Q: Which surface does this 70-residue minibinder cover on its target, a plasmid stabilization protein from Actinomycetota?

Target: MIIRFHPDVYKQLQQLPRSVFPAVLNQIIGLAQDSRPHGCKKLVGGGGNDWRVRVGEYRIVYEIDDEGQSVTVMRVAHRRDVYR

Starting binder: MEYIAFIARLIDGSLMIAAMPKEKVEEKGEPFETIVFEAKNARDARRKIEEIAKREGVDGIVYVKGYLNQ

Here is the predicted structure of the unmutated complex.
């Protein structure tokens, strides 16, 4: 599965603590192998096929396109900021 | 130490590059183009990722504090 990124994620990755960055990147790499890993949750009310996984206090929000076999990472943020 | 650089595609068609110590990689999938490079320290790694970005035509470097600034 192909992984692409929303442009906002560029800045969001730069803001990650050093201790968290590898875990977030490893989780994103894993989405190419399994876009619906254990602990994922489908988000409702957004009008799309958006999902969320947790990495510590951080959340990765991503969109799945099963027909196109792609995942788009939409947001990477601390849990207090991810739904604002 | 060995670092691994990941070149990733943004949905607007542009590219970004990020790097971390290769030993931190836990997954073996390769959804991104990767380049392994050796660096003595964070400053050296920053210099080398900037060279890689120029060579590959990537303008967006993800500067993670503590990996590329130390």
């Amino acid at each position: 599965m192909i992984i692409r990124f929303h442009p906002d994620v560029y800045k969001q990755l730069q803001q990650l603590p050093r201790s968290v960055f590898p875990a977030v990147l490893n989780q994103i790499i894993g989405l190419a192998q399994d876009s619906r890993p254990h602990g994922c949750k489908k988000l409702v009310g957004g009008g799309g096929n958006d999902w969320r996984v947790r990495v510590g206090e951080y959340r990765i929000v991503y969109e799945i396109d099963d027909e196109g076999q792609s995942v788009t990472v939409m947001r990477v943020a601390h849990r207090r900021d991810v739904y604002r | 130490m060995e670092y691994i650089a990941f070149i990733a595609r943004l949905i607007d068609g542009s590219l970004m590059i990020a790097a971390m110590p290769k030993e931190k990689v836990e997954e073996k999938g390769e959804p991104f183009e990767t380049i392994v490079f050796e660096a003595k320290n964070a400053r050296d790694a920053r210099r080398k990722i900037e060279e890689i970005a120029k060579r590959e035509g990537v303008d967006g470097i993800v500067y993670v504090k503590g990996y590329l600034n130390q």

A: It covers a largely hydrophobic face, formed by target strand residues I3 and F5 and helical residues including Y10, L13, F21, P22, L25 and I29. Hydrogen bonds reach the target's F5 backbone, Q14, R18 and N26. All structures and binding effects here are computed predictions, not measurements.

Q: What does M20D+E27Q do to the starting design?

A: It brings a large predicted loss. Binder M20, on the second strand, lies against target F21, P22 and L25, and loop residue E27 meets target I29 and G30. The variant cannot be placed reliably. Burying aspartate's charge is a plausible cost, though the substitutions are not separated.

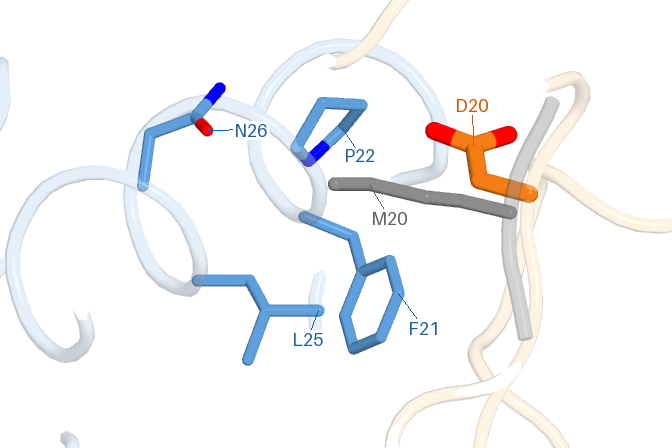
M20D overlaid on the earlier pose near target F21, P22, L25 and N26, with the old side chain gray, the new one orange and target residues blue. Throughout, dashed lines are the polar contacts of just the one model drawn; the text follows the consensus of the predictions, so the two can differ.

Q: And M20I+G60F?

A: This ranks better and becomes the running best. Binder I20 stays hydrophobic and keeps methionine's partners, while loop residue F60 rests against target Y10, which glycine only grazed. Binder K65 gains a hydrogen bond to the target's Q15 backbone, and binder I61 loses its bond to target Y10. The added ring may help, but either substitution could be responsible.

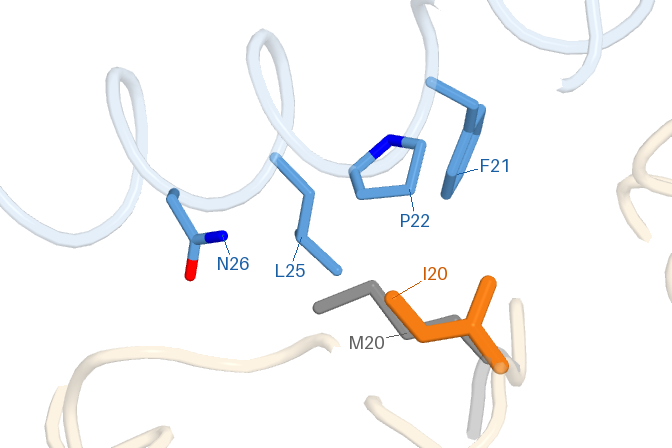
M20I beside target F21, P22, L25 and N26.

Q: What about F32I+Y63F on that design?

A: It ranks far worse. Binder loop residue F32 sits against target I3, F5 and I29, and binder Y63 bonds through its backbone to target Q14. One loses its ring and the other its hydroxyl, but with no dependable pose the cause is unclear.

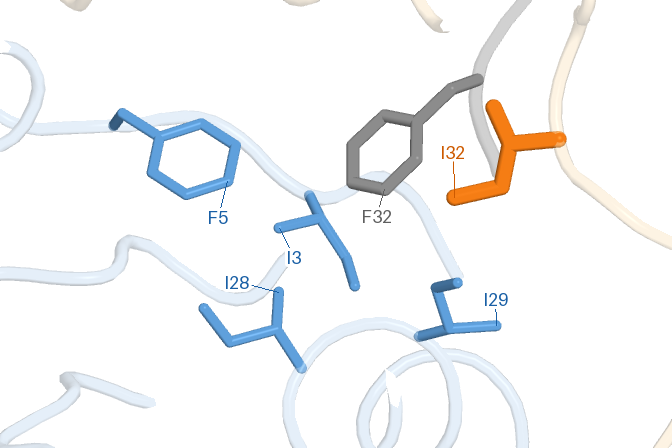
F32I overlaid on the earlier pose near target I3, F5, I28 and I29.

Q: And F32Y+Y63L at the same positions?

A: The variant is expected to be a weaker binder. Binder Y32 has no lasting hold on the target, perhaps because its hydroxyl suits that nonpolar patch poorly. Binder L63 keeps the backbone bond to target Q14 but no longer packs against it.

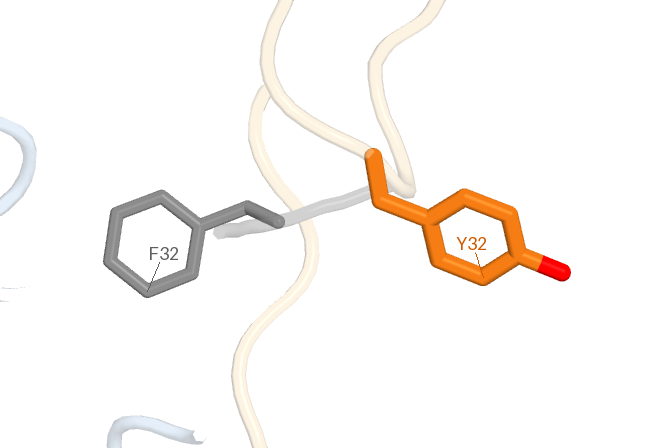
F32Y with the old binder overlaid on the new pose and no target residue close enough to draw.

Q: How does L10Q+V64Q fare?

A: It ranks about the same, so the running best stays. Binder Q10, on the first strand, still touches target F5 and adds P7. Loop residue Q64 retains target F21 and hydrogen-bonds to the target backbone at L13 and L16. Those bonds may only repay the cost of taking polar groups out of water.

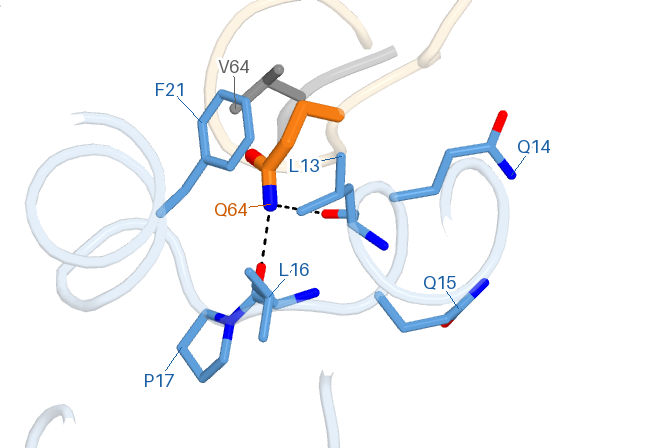
V64Q among target L13, Q14, Q15, L16, P17 and F21.

Q: What follows from E26D+G66A?

A: A large predicted loss. Binder D26 keeps its backbone bond to target N26 and adds a side-chain bond. Binder A66 touches target R18 but lacks glycine's backbone bond to it, and the surrounding loop's bonds to target Q14 and Q15 shift or vanish. That rearrangement may outweigh the new bond.

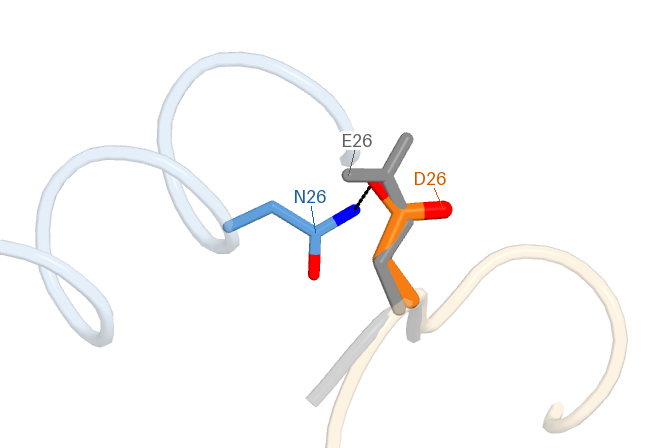
E26D beside target N26.

Q: What about I20Y+E27S?

A: It ranks far worse. Binder Y20 keeps target F21 and L25 but loses P22, while binder S27 settles against target I29, which glutamate only brushes in the running best. Binder F6 loses target I29, and binder K24 its bond to target N26, suggesting that the bulky tyrosine disturbs the fit.

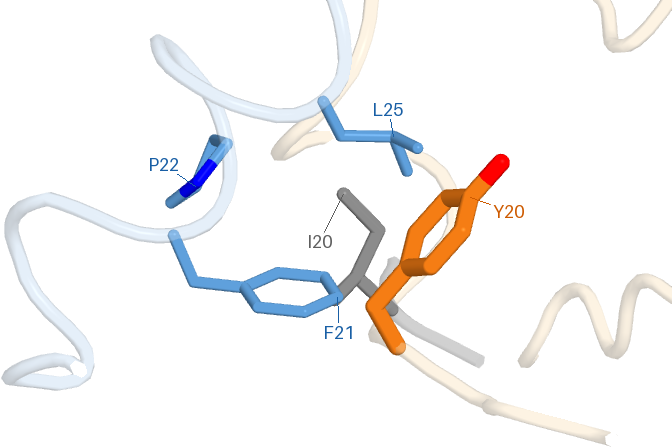
I20Y beside target F21, P22 and L25.

Q: And M16Y+V64M?

A: This is expected to be a much weaker binder, and the pose shifts. Binder position 16, on the second strand, leaves target F5, Y10 and L13 for R18, F21 and P22. Binder position 64 moves from target F21 to L25, N26 and I29. The original arrangement may lack room for the larger side chains.

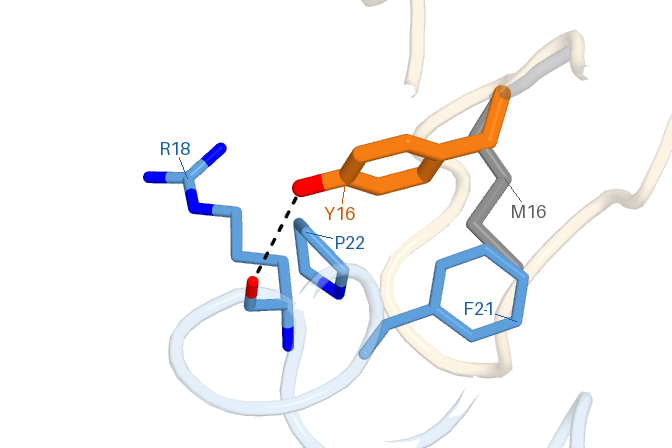
M16Y near target R18, F21 and P22, with the old binder overlaid on the new pose.

Q: How does F60K+K65S compare?

A: It ranks about level and is not kept. Binder K60 still leans on target Y10, plausibly through its hydrocarbon stem, so a ring seems unnecessary there. Binder S65 gives up target Q15 and only skims R18, while binder I61 regains its backbone bond to target Y10, possibly compensating.

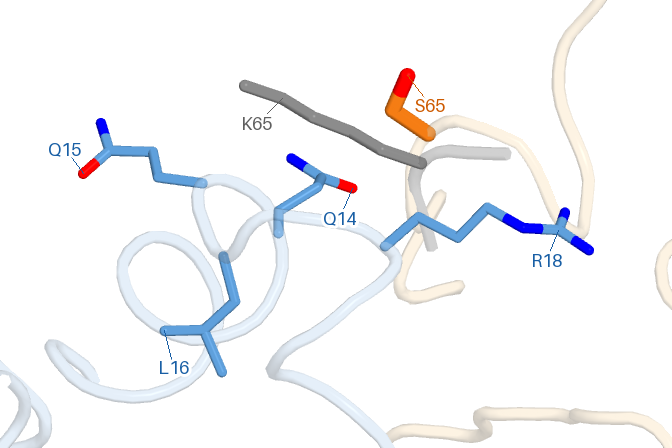
K65S near target Q14, Q15, L16 and R18.

Q: What does P31I+Y63L do?

A: It gives a large predicted loss. Binder loop residue P31 nestles against target I3, I29 and A32, whereas isoleucine reaches only A32. Proline's compact, rigid ring may shape the loop for this patch. Binder L63 again keeps its bond to target Q14 without the packing, and may share the blame.

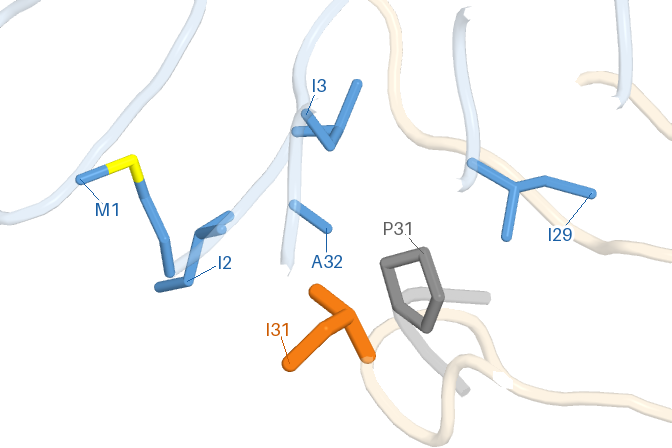
P31I near target M1, I2, I3, I29 and A32.

Q: And A8E+E26D?

A: The variant ranks far worse. Binder E8, on the first strand, touches target F5 as alanine does, and binder D26 still holds target N26, though binder P31 loses target I3. The contacts explain little, but a carboxylate pressed against a nonpolar ring is probably costly.

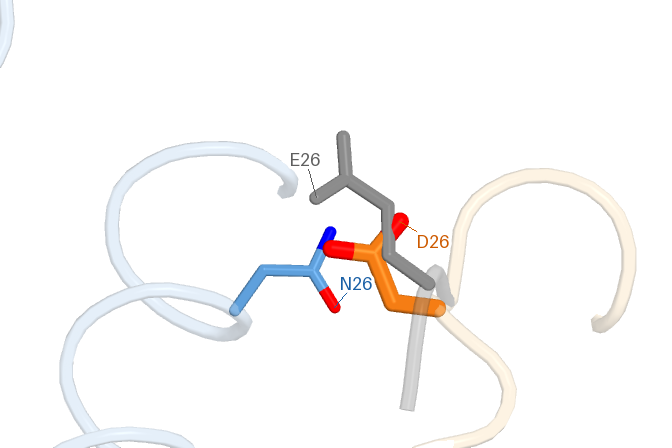
E26D beside target N26.

Q: What about E26D+E27Q?

A: The prediction is essentially unchanged, and the running best stays. Binder D26 preserves the backbone bond to target N26, and binder Q27 sits more firmly on target I29. Aspartate seems tolerable here, which points toward G66A and A8E in the earlier losses, without proving it.

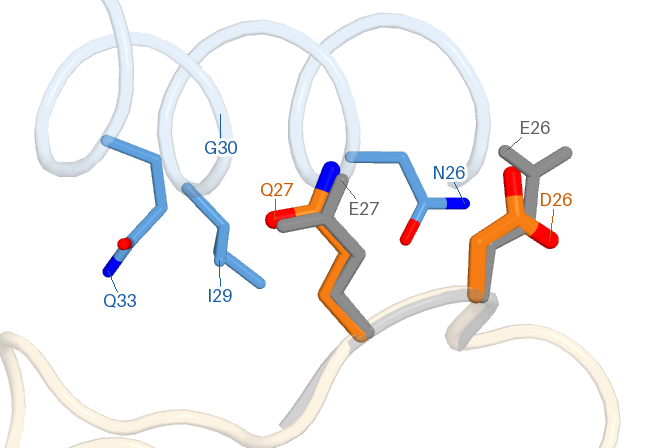
E26D+E27Q near target N26, I29, G30 and Q33.

Q: How does D12L+I20V fare?

A: It is expected to be a much weaker binder. Binder loop position 12 lets go of target P7, and binder V20 touches target I29 in place of F21, P22 and L25. Valine may be too short for that patch, though either substitution could matter.

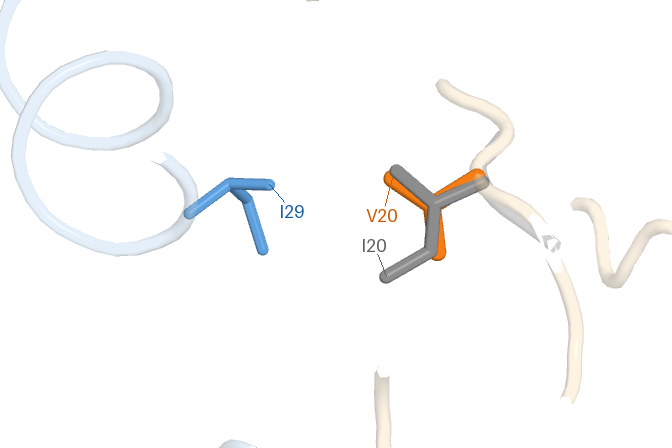
I20V near target I29, with the old binder overlaid on the new pose.

Q: And F6W+E26N?

A: It ranks worse. Binder W6, on the first strand, covers target L25 and I29 as phenylalanine does, and the binder's new asparagine keeps the backbone bond and packing with target N26. These unchanged contacts do not explain the result.

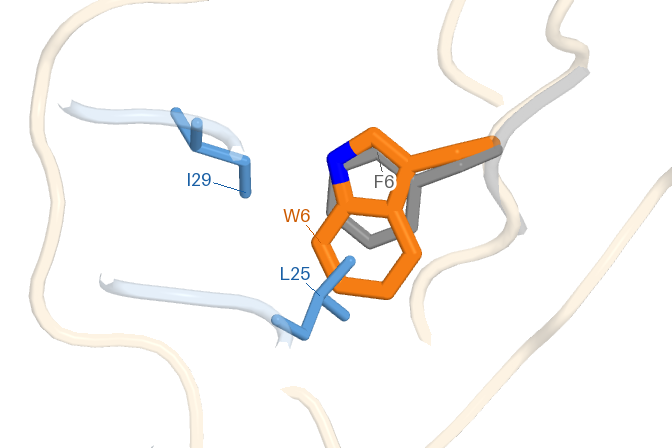
F6W beside target L25 and I29.

Q: What comes of E27Q+V62A?

A: A predicted loss. Binder loop residue V62 fits against target Y10, L13 and Q14, whereas alanine scarcely reaches Y10 and Q14. Binder position 27 goes from marginal contact to nothing steady. Since E27Q also appears in a neutral variant, the missing valine bulk is the likelier cause.

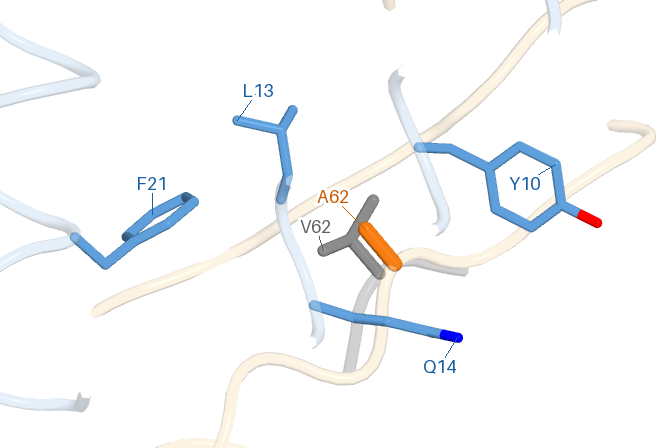
V62A near target Y10, L13, Q14 and F21.

Q: What about I11L+K65Y?

A: It is expected to be a stronger binder and becomes the running best. Binder loop residue L11 keeps target R4, H6 and P7 and the backbone bond to F5, and now packs against F5 too. Binder Y65 trades target Q15 for P22, a good partner for an aromatic ring. Binder L10 gains target P7 and Y10, and binder A18 gains target F21. This packing may outweigh binder R9 losing its bond to target F5 and binder I20 losing target F21 and P22.

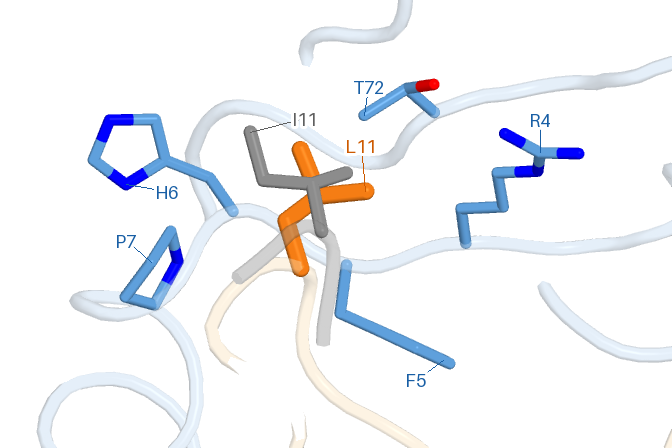
I11L among target R4, F5, H6, P7 and T72.

Q: And F32L+G66D on that design?

A: It ranks better and is carried forward as the running best. Binder L32 only grazes target I3, F5 and I29, where phenylalanine packs. Binder D66 lightly touches target R18, where glycine by now has no steady contact, and binder N69 gains a backbone bond to that arginine. Charge attraction and the new bond may contribute, but neither substitution is isolated.

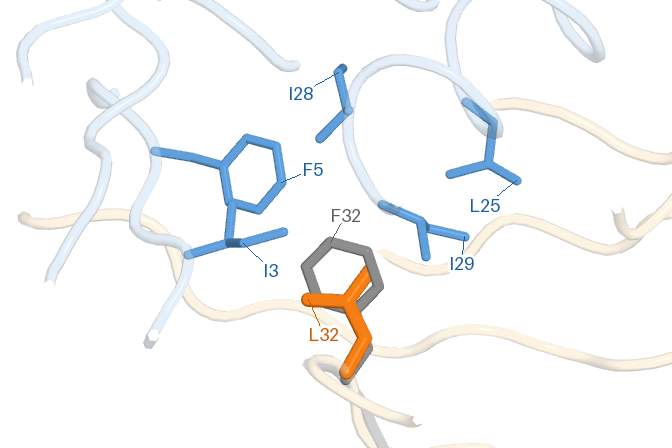
F32L near target I3, F5, L25, I28 and I29.

Q: How does K28A+I61L compare?

A: It is a large predicted loss, with no trustworthy pose. In the running best, binder K28 just reaches target Q33, and binder I61 bonds through its backbone to target Q14. These side chains may support their loops, but the contacts cannot settle that.

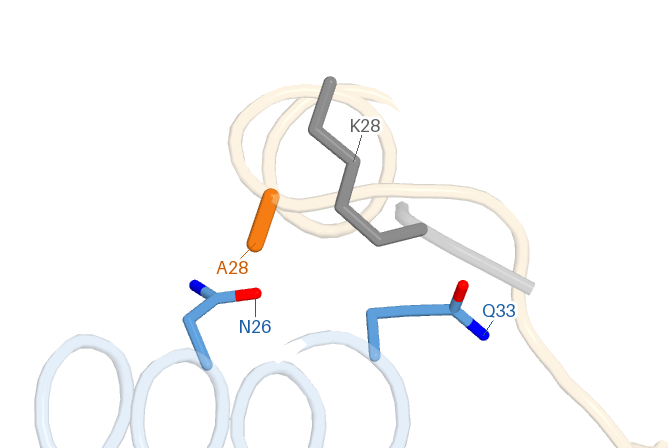
K28A overlaid on the earlier pose near target N26 and Q33.

Q: Which design is best overall?

A: The one carrying I11L+M20I+F32L+G60F+K65Y+G66D. It ranks far better than the start, and its interface is predicted with confidence.

Its sequence: MEYIAFIARLLDGSLMIAAIPKEKVEEKGEPLETIVFEAKNARDARRKIEEIAKREGVDFIVYVYDYLNQ

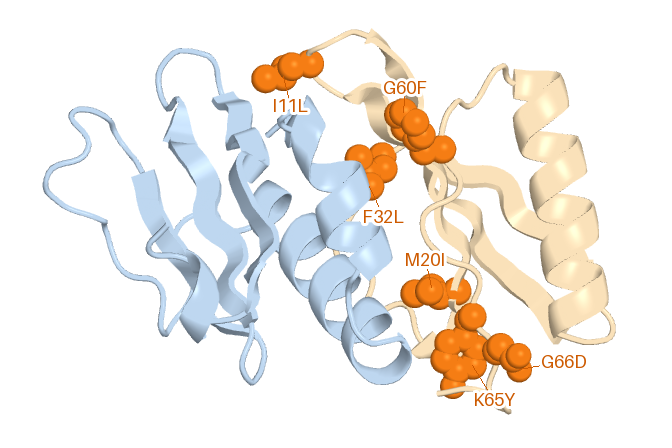
The final complex, with the target pale blue, the binder pale orange and side chains that differ from the start as orange spheres.

Q: What does this target want from a binder?

A: The predictions favor closely sized, nonpolar side chains over its hydrophobic face. Binder A8, L10, L11 and M16 surround target F5, binder F6 and I20 cover target L25, binder P31 meets target I3, I29 and A32, and binder V62 fits against target Y10 and L13. Aromatic binder residues Y63 and Y65 cover target P22. Binder backbone groups bond to target F5, Q14, R18 and N26, so loop shape probably matters too.

Binder positions 26, 27 and 60 look more tolerant, and leucine at 32 is favored together with aspartate at 66. Because the substitutions come in pairs, the warnings are inferences. In the binder, the predictions disfavor negative charge at 8 or 20, bulkier rings at 6, 16 or 20, smaller side chains than isoleucine at 20 or valine at 62, and replacing P31.